A glutamate sits among mostly nonpolar side chains in a pocket on the target, the glycine cleavage system H protein of Ruthia magnifica subsp. Calyptogena magnifica. The binder was a 115-residue nanobody modelled over this pocket. All structures and binding effects described here were computed, and none is an experimental finding.

Target sequence: MSEIRDDRQYTQTHEWILDHGDGTYTMGITDHAQALLGDMVFVELPNIDDEVSIEDEFCVVESVKAASGVYAPADLQIIKVNKALDDEPELINYSCYDDGWLVKFKSHSVDDLMNVAVYAQILD

Starting nanobody: QLQLVESGGGLVQAGGSMRLSCAASRNIYGFAVGWHRQAPGKQRELVAKIRLKNIDYADSVKGRFTISRDNTKNTVYLQMNSLKVEDTAVYYCAAREPWEVDSYWGQGTQVTVSS

This is the structural model for those sequences.
């Protein structure tokens, strides 16, 4: 079915979160999410230093099928954006867990995340 | 898959208030949920939409209608205040899963505003 990595955690809305252990995180969308959206054509990335509250929309991904918001998993501050997506949004399709990351952010904590086993259950 | 059941409609005098409910058959956390309405002879129009903290309203209802949700009951509400005759319509609930393009629709509930 969908590919799921065992080195990171997941949200109920199909984002992955990699905890770097120093208060910084990398975030992207899962293989399940990219497959549902289809071929990516555009990504509206946030600005570095943007401060975002939990559940606020901070990013938009647009495929040939639809545009969808990406929502903050915690109160966070954007520290890096994947500018490769400006020229090659399809990295989200081909490499969603690696080269297709969306943002890096800092946060005090990110709560209520699922490990791979729990996330796999919600896909069933 | 997902069933949506609207309730709370009926007859109300202009200036009155009414609350509609949209009960989902399962957890809809993170879904985009909207209320739409269709008056006789008119096209269906979006009235209000909610996804997480993000809420949008049609200009015609801003300040009068409030959308909200109760995640413990898998229910989305539309509180309609200062009702006008022009608000008369069948109101439909629609929900879309994260990353999906198609929505699930309820069967609708009639709201009739009399002068």
């Amino acid at each position: 079915m969908s590919e799921i990595r065992d080195d990171r955690q997941y949200t109920q809305t199909h984002e992955w979160i990699l905890d770097h252990g120093d208060g910084t995180y990398t975030m992207g969308i899962t293989d399940h999410a990219q497959a549902l959206l289809g071929d990516m054509v555009f990504v509206e990335l946030p600005n570095i230093d943007d401060e975002v509250s939990i559940e606020d929309e901070f990013c938009v991904v647009e495929s040939v099928k639809a545009a969808s918001g990406v929502y903050a998993p915690a109160d966070l501050q954007i520290i890096k954006v994947n500018k490769a997506l400006d020229d090659e949004p399809e990295l989200i399709n081909y490499s969603c867990y690696d080269d297709g990351w969306l943002v890096k952010f800092k946060s005090h904590s990110v709560d209520d995340l699922m490990n791979v086993a729990v996330y796999a259950q919600i896909l069933d | 898959q997902l069933q949506l059941v609207e309730s709370g409609g009926g007859l109300v005098q202009a200036g009155g208030s009414m609350r509609l409910s949209c009960a989902a058959s399962r957890n809809i956390y993170g879904f985009a949920v909207g209320w739409h309405r269709q008056a006789p002879g008119k096209q269906r129009e979006l009235v209000a939409k909610i996804r997480l903290k993000n809420i949008d309203y049609a200009d015609s209802v801003k300040g009068r209608f409030t959308i909200s949700r109760d995640n413990t009951k898998n229910t989305v509400y539309l509180q309609m205040n200062s009702l006008k005759v022009e608000d008369t319509a069948v109101y439909y609930c629609a929900a879309r899963e994260p990353w999906e393009v198609d929505s699930y629709w309820g069967q609708g509930t009639q709201v009739t505003v009399s002068s």

Numbering is sequential along each chain and follows no antibody scheme. At the start, the binder's CDR3 placed Trp99 in the pocket, against target His14, Glu15, Ile29, Ala33, Leu36, Leu37, Val61, Ser68 and Val70, with a hydrogen bond to the Thr13 backbone. CDR1 lay over target Gln12 and Thr13, and CDR2 met target Ile54, Glu55 and Tyr71. Each variant was made from, and compared with, the best design so far, called the parent sequence.

## Variant 1: position 51

The Arg51Gln variant was predicted to bind about as well as the parent sequence. In CDR2, Arg51 had rested against target Tyr71, and glutamine kept that contact while hydrogen bonding to the same tyrosine. The binder's Lys53 backbone also gained a bond to target Glu55. These polar additions brought no net benefit, and arginine stayed.

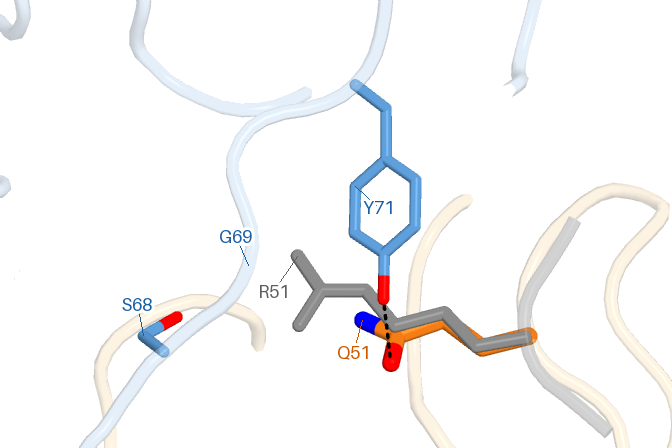
Arg51Gln beside target Ser68, Gly69 and Tyr71, with the old side chain gray, the new one orange and target residues blue. These views use one predicted model apiece and draw its polar contacts as dashes; the text counts only contacts that most of the models share.

## Variant 2: positions 30, 54 and 99

Under Gly30Arg/Asn54Val/Trp99Phe, predicted affinity fell sharply. The nanobody could not be placed reliably, so its new contacts are unknown. The substitutions put a long cation near target Thr13, removed the amide that had bonded to the target's Glu55 backbone, and shrank the ring in the pocket. Any of these could have contributed, and none was kept.

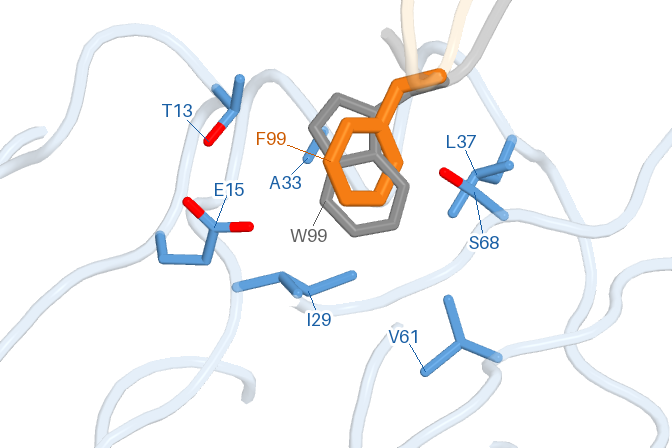
Trp99Phe among target Thr13, Glu15, Ile29, Ala33, Leu37, Val61 and Ser68.

## Variant 3: positions 29, 52 and 99

Against the target, the Tyr29His/Leu52Glu/Trp99Met variant performed far worse in the model than the parent sequence and was dropped. No dependable binding geometry emerged. The binder's Leu52 had touched target Glu55 and Tyr71, so a glutamate there may have met charge repulsion. Methionine also lacks the broad face that tryptophan had offered the pocket, though neither effect was isolated.

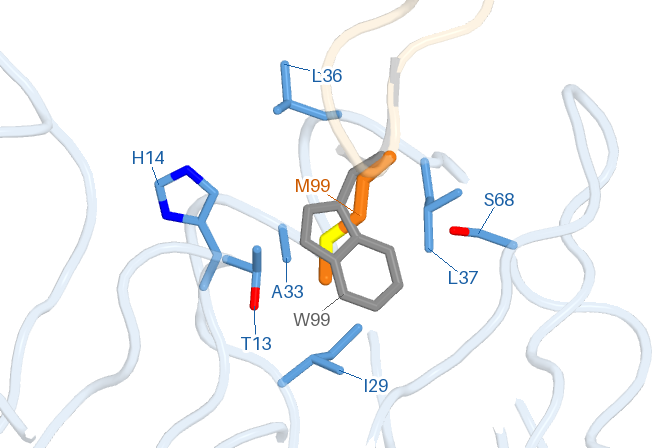
Trp99Met laid onto the earlier design's pose, near target Thr13, His14, Ile29, Leu36 and Leu37.

## Variant 4: positions 53, 98 and 99

Checked in silico, Lys53Arg/Pro98Val/Trp99Phe looked like a downgrade and was not kept. The binder's Arg53 retained the bond to the target's Ile54 backbone and added a salt bridge to Asp56, while Val98 touched target Thr13 as proline had. Phe99 gained a backbone hydrogen bond to target Ser68 but lost Thr13, Glu15, Ile29, Val61 and Val70. A less completely filled pocket may have outweighed the new polar contacts.

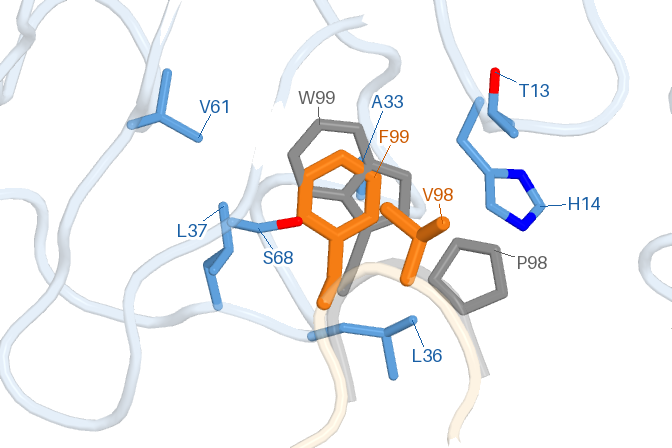
Trp99Phe and Pro98Val with target Thr13, His14, Ala33, Leu36, Leu37, Val61 and Ser68.

## Variant 5: positions 29, 53 and 99

For the Tyr29Thr/Lys53Val/Trp99Phe variant, predicted binding was essentially unchanged, and the parent sequence stood. The binder's Thr29 kept only target Gln12, and Val53 kept only target Glu55. This time Phe99 reached Ile29 and Val61 in the pocket, while binder Glu97 gained hydrogen bonds to target His14 and His32. Phenylalanine was therefore tolerable in this setting, perhaps because those bonds offset the losses.

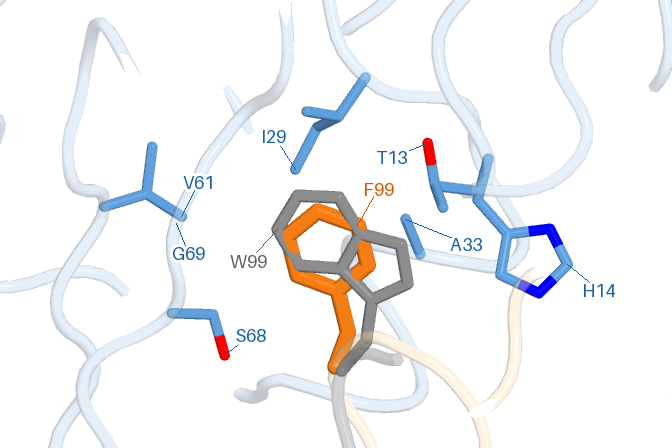
Trp99Phe with target Thr13, His14, Ile29, Ala33, Val61, Ser68 and Gly69.

## Variant 6: positions 53, 54 and 101

With Lys53Leu/Asn54His/Val101Trp included, the binder was expected to fall far short of the parent sequence, and the set was discarded. The complex was too uncertain to read. In the parent sequence, Lys53 and Asn54 had bonded to the target backbone at Ile54 and Glu55, and Val101 had touched target Lys65. Disturbing those bonds or crowding the lysine with an indole could each have been costly.

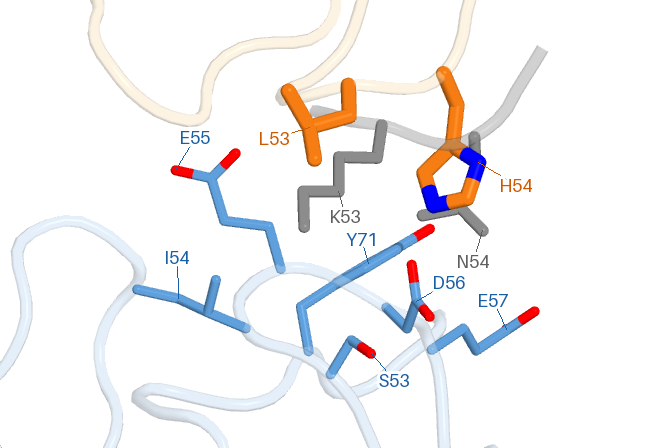
Lys53Leu and Asn54His beside target Ser53 through Glu57 and Tyr71.

## Variant 7: positions 51, 98 and 101

The Arg51Leu/Pro98Val/Val101Ile variant was predicted to bind less well and was set aside. The binder's Leu51 still met target Tyr71, and Ile101 reached target Ala66 as well as Lys65. Val98 exchanged proline's contact with target Thr13 for a backbone bond to Ser68. The contacts do not readily explain the decline, although losing proline may have loosened CDR3, which would also fit variant 4.

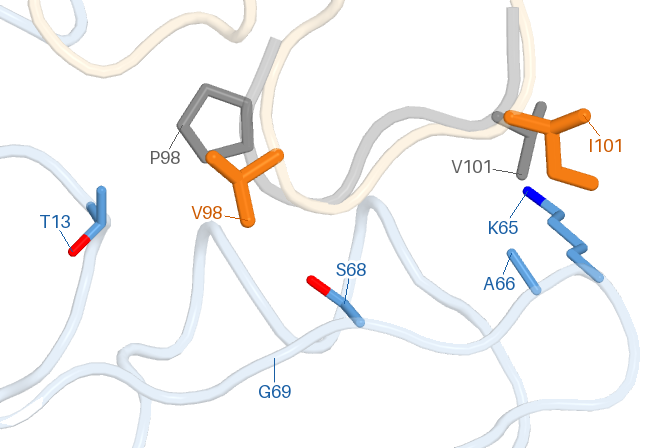
Pro98Val and Val101Ile with target Thr13, Lys65, Ala66, Ser68 and Gly69.

## Variant 8: position 52

Under Leu52Ile, computed affinity went down, so leucine stayed. Both isomers lay against target Glu55 and Tyr71, and no lost partner accounts for the difference. Isoleucine branches closer to the backbone and may have fitted this part of CDR2 less comfortably. Because the substitution stood alone, it suggests that shape mattered here beyond simple hydrophobicity.

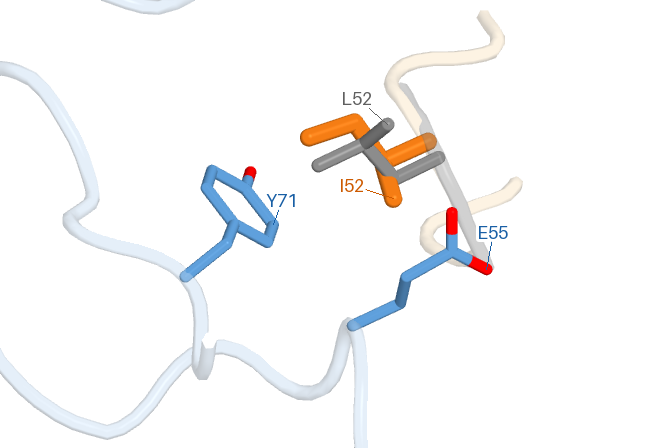
Leu52Ile beside target Glu55 and Tyr71.

## Variant 9: positions 27, 29 and 54

The Asn27Gln/Tyr29Met/Asn54Tyr variant performed on par with the parent sequence in the model and was not adopted. In CDR1, Gln27 reached a new partner, target Ile122, and bonded to its backbone, while Met29 held only target Gln12. In CDR2, Tyr54 leaned on target Glu55 without asparagine's hydrogen bond, and Leu52 and Lys53 lost target Tyr71 and Ile54, respectively. Gains and losses apparently cancelled.

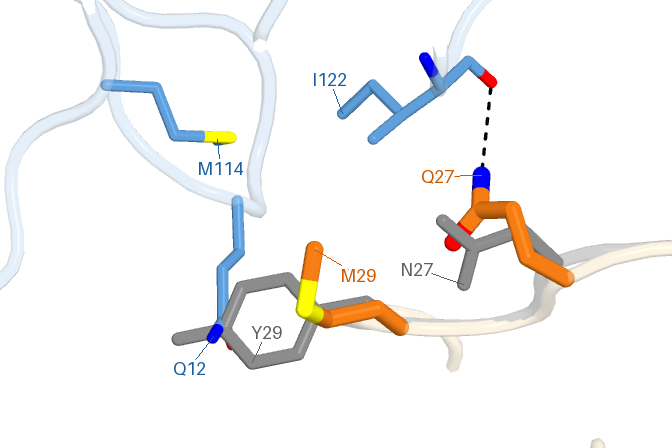
Tyr29Met and Asn27Gln with target Gln12, Met114 and Ile122, the old binder laid onto the new pose.

## Variant 10: positions 29, 51 and 99

In silico, Tyr29Ser/Arg51Val/Trp99Ala looked like a severe downgrade and went no further. All three side chains became smaller, and no trustworthy arrangement of the complex remained. The likeliest cause was the binder's Ala99, whose methyl group could not span the pocket from target His14 to Val70 as the indole had, but that remains an inference.

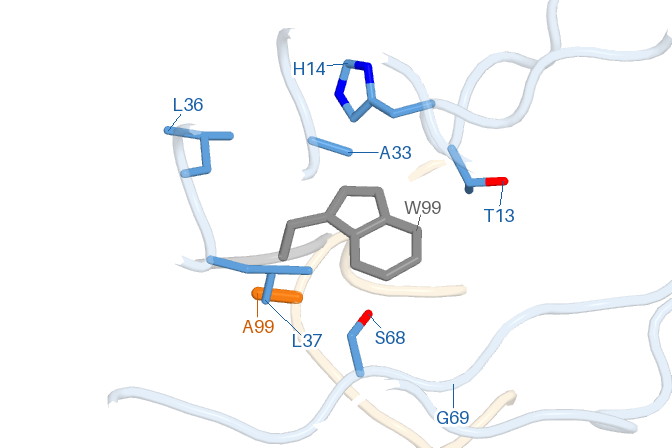
Trp99Ala with target Thr13, His14, Ala33, Leu36, Leu37, Ser68 and Gly69.

## Variant 11: positions 28, 99 and 101

For the Ile28Val/Trp99Tyr/Val101Pro variant, predicted binding improved. The binder's Tyr99 kept most of tryptophan's pocket contacts and gave up the bond to target Thr13 for one to Glu15, while its backbone bonded to Ser68. A phenol plausibly suits this pocket, offering a ring to the nonpolar walls and a hydroxyl to the carboxylate.

The binder's Pro101 still touched target Lys65 and may have stiffened CDR3, whereas Val28 made no lasting contact. The credit cannot be divided, and all three entered the parent sequence.

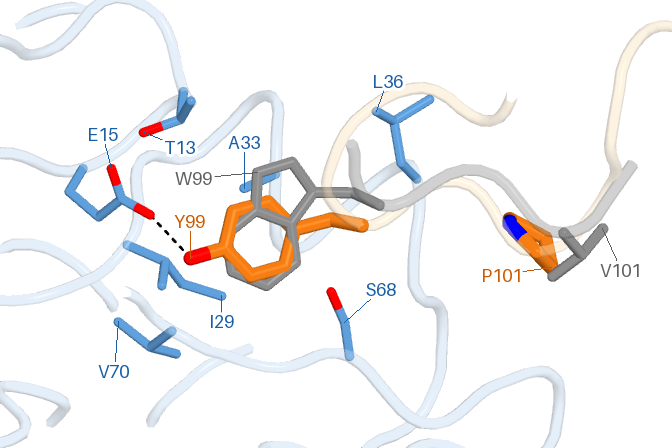
Trp99Tyr and Val101Pro with target Thr13, Glu15, Ile29, Ala33, Leu36, Ser68 and Val70.

## Variant 12: position 51

With Arg51Val included, the binder was expected to outbind the new parent sequence, and the substitution was carried forward. Valine lay against target Tyr71 just as arginine had. A compact nonpolar group may cover that ring at less cost in flexibility and desolvation than arginine or glutamine. The result also makes valine a less likely culprit in variant 10.

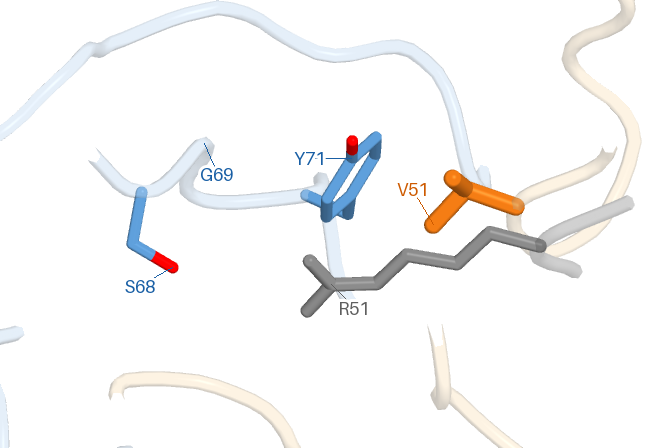
Arg51Val beside target Ser68, Gly69 and Tyr71.

## Variant 13: positions 29, 53 and 102

The Tyr29Arg/Lys53Arg/Asp102Glu variant was modelled as binding more weakly and was rejected. By now the binder's Lys53 formed both a salt bridge to target Asp56 and a bond to the Ile54 backbone. Arginine kept the bridge but lost the hydrogen bonds to target Ile54 and Glu55. Binder position 29 still touched target Gln12, and position 102 had no stable partner before or after, so the CDR2 losses offer the most visible explanation.

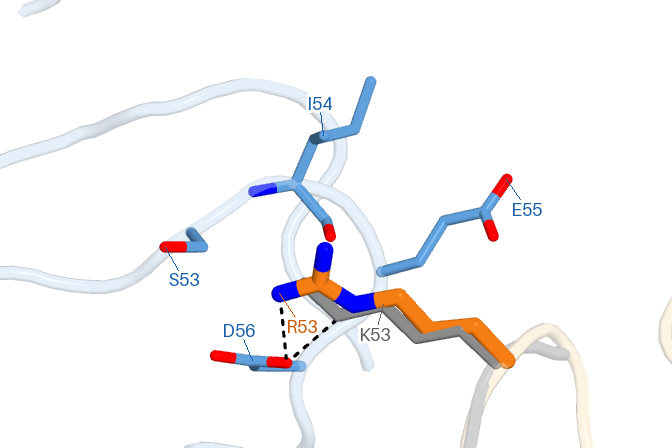
Lys53Arg beside target Ser53, Ile54, Glu55 and Asp56.

## Variant 14: positions 29, 30 and 31

Under Tyr29Arg/Gly30Val/Phe31Leu, predicted affinity went up, and all three CDR1 substitutions joined the parent sequence. Where glycine had only grazed target Thr13, Val30 settled against both Gln12 and Thr13. Arg29 scarcely reached the target, and Leu31, like phenylalanine, made no persistent contact.

In CDR3, Arg96 bonded to target Ser68 as the Tyr99 backbone let go, Glu100 met target Leu36, and Glu97 lost target His14. Valine's added surface is a plausible source of the gain, though it was not tested alone.

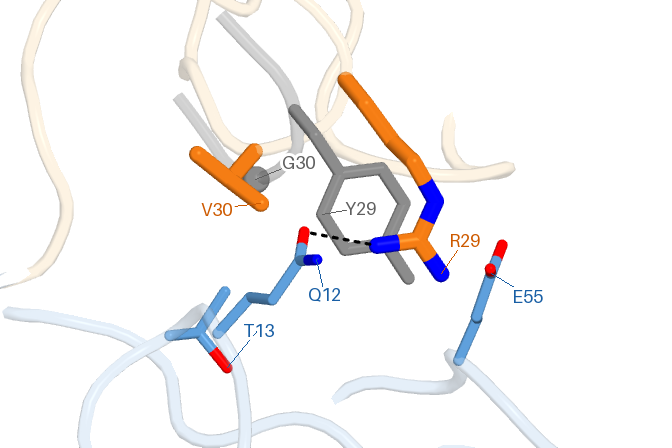
Tyr29Arg and Gly30Val with target Gln12, Thr13 and Glu55.

## Variant 15: positions 51, 98 and 99

Against the target, the Val51Phe/Pro98Tyr/Tyr99Ala variant was computed to perform far worse than the parent sequence and was dropped. The nanobody shifted, although its Phe51 stayed on target Tyr71. Ala99 touched only target Leu36 and Leu37, while Tyr98 took over part of the pocket, meeting His14, Ala33, Leu37 and Ser68. Neither reached target Glu15, Ile29, Val61 or Val70, so a neighbouring ring apparently could not replace the one removed.

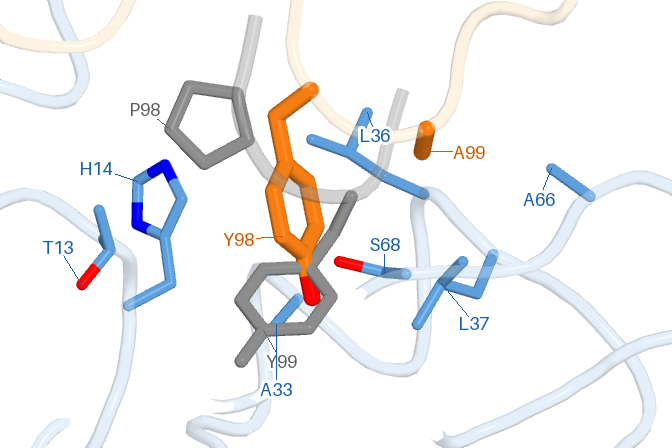
Tyr99Ala and Pro98Tyr with target Thr13, His14, Ala33, Leu36, Leu37, Ala66 and Ser68.

## Variant 16: positions 30, 32 and 51

Checked computationally, Val30Gly/Ala32Ser/Val51Ile looked like a downgrade, and the parent sequence was retained. Returning to glycine gave up the packing against target Gln12 and Thr13. The binder's Ile51 still met target Tyr71, and Ser32, like alanine, had no regular partner. This fits a useful role for Val30, although the other substitutions may have shared in the loss.

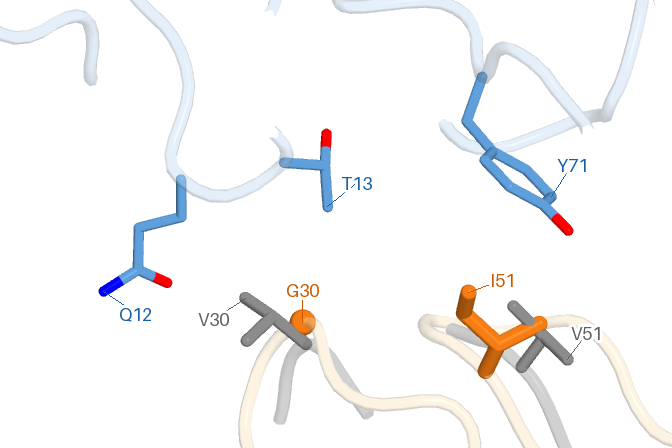
Val30Gly and Val51Ile with target Gln12, Thr13 and Tyr71.

## The final design and the target's preferences

The best design was variant 14, predicted to bind far better than the start, with a confidently modelled interface. It carried Ile28Val/Tyr29Arg/Gly30Val/Phe31Leu/Arg51Val/Trp99Tyr/Val101Pro.

Final nanobody: QLQLVESGGGLVQAGGSMRLSCAASRNVRVLAVGWHRQAPGKQRELVAKIVLKNIDYADSVKGRFTISRDNTKNTVYLQMNSLKVEDTAVYYCAAREPYEPDSYWGQGTQVTVSS

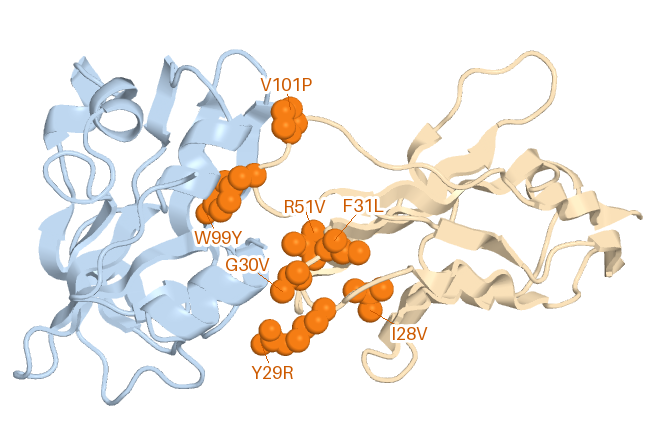
The whole final complex, with the target pale blue, the binder pale orange and side chains that differ from the start as orange spheres.

Above all, the predictions favored an aromatic residue at binder position 99, with the best designs using tyrosine to fill the pocket and bond to target Glu15. Around it they favored prolines at 98 and 101, against target Thr13 and Lys65. Modest nonpolar side chains suited the surrounding surface: Val30 on target Gln12 and Thr13, Val51 on target Tyr71, and Leu52 on target Glu55 and Tyr71. The binder's Lys53 and Asn54 supplied polar contacts to the target loop from Ile54 to Asp56, whereas position 29 accepted varied chemistry.

The predictions argued directly against isoleucine at binder position 52. On the weaker evidence of combined substitutions, they also disfavored alanine or methionine at 99, an acid at 52, replacing Pro98, tryptophan at 101, and changing Lys53 and Asn54 together.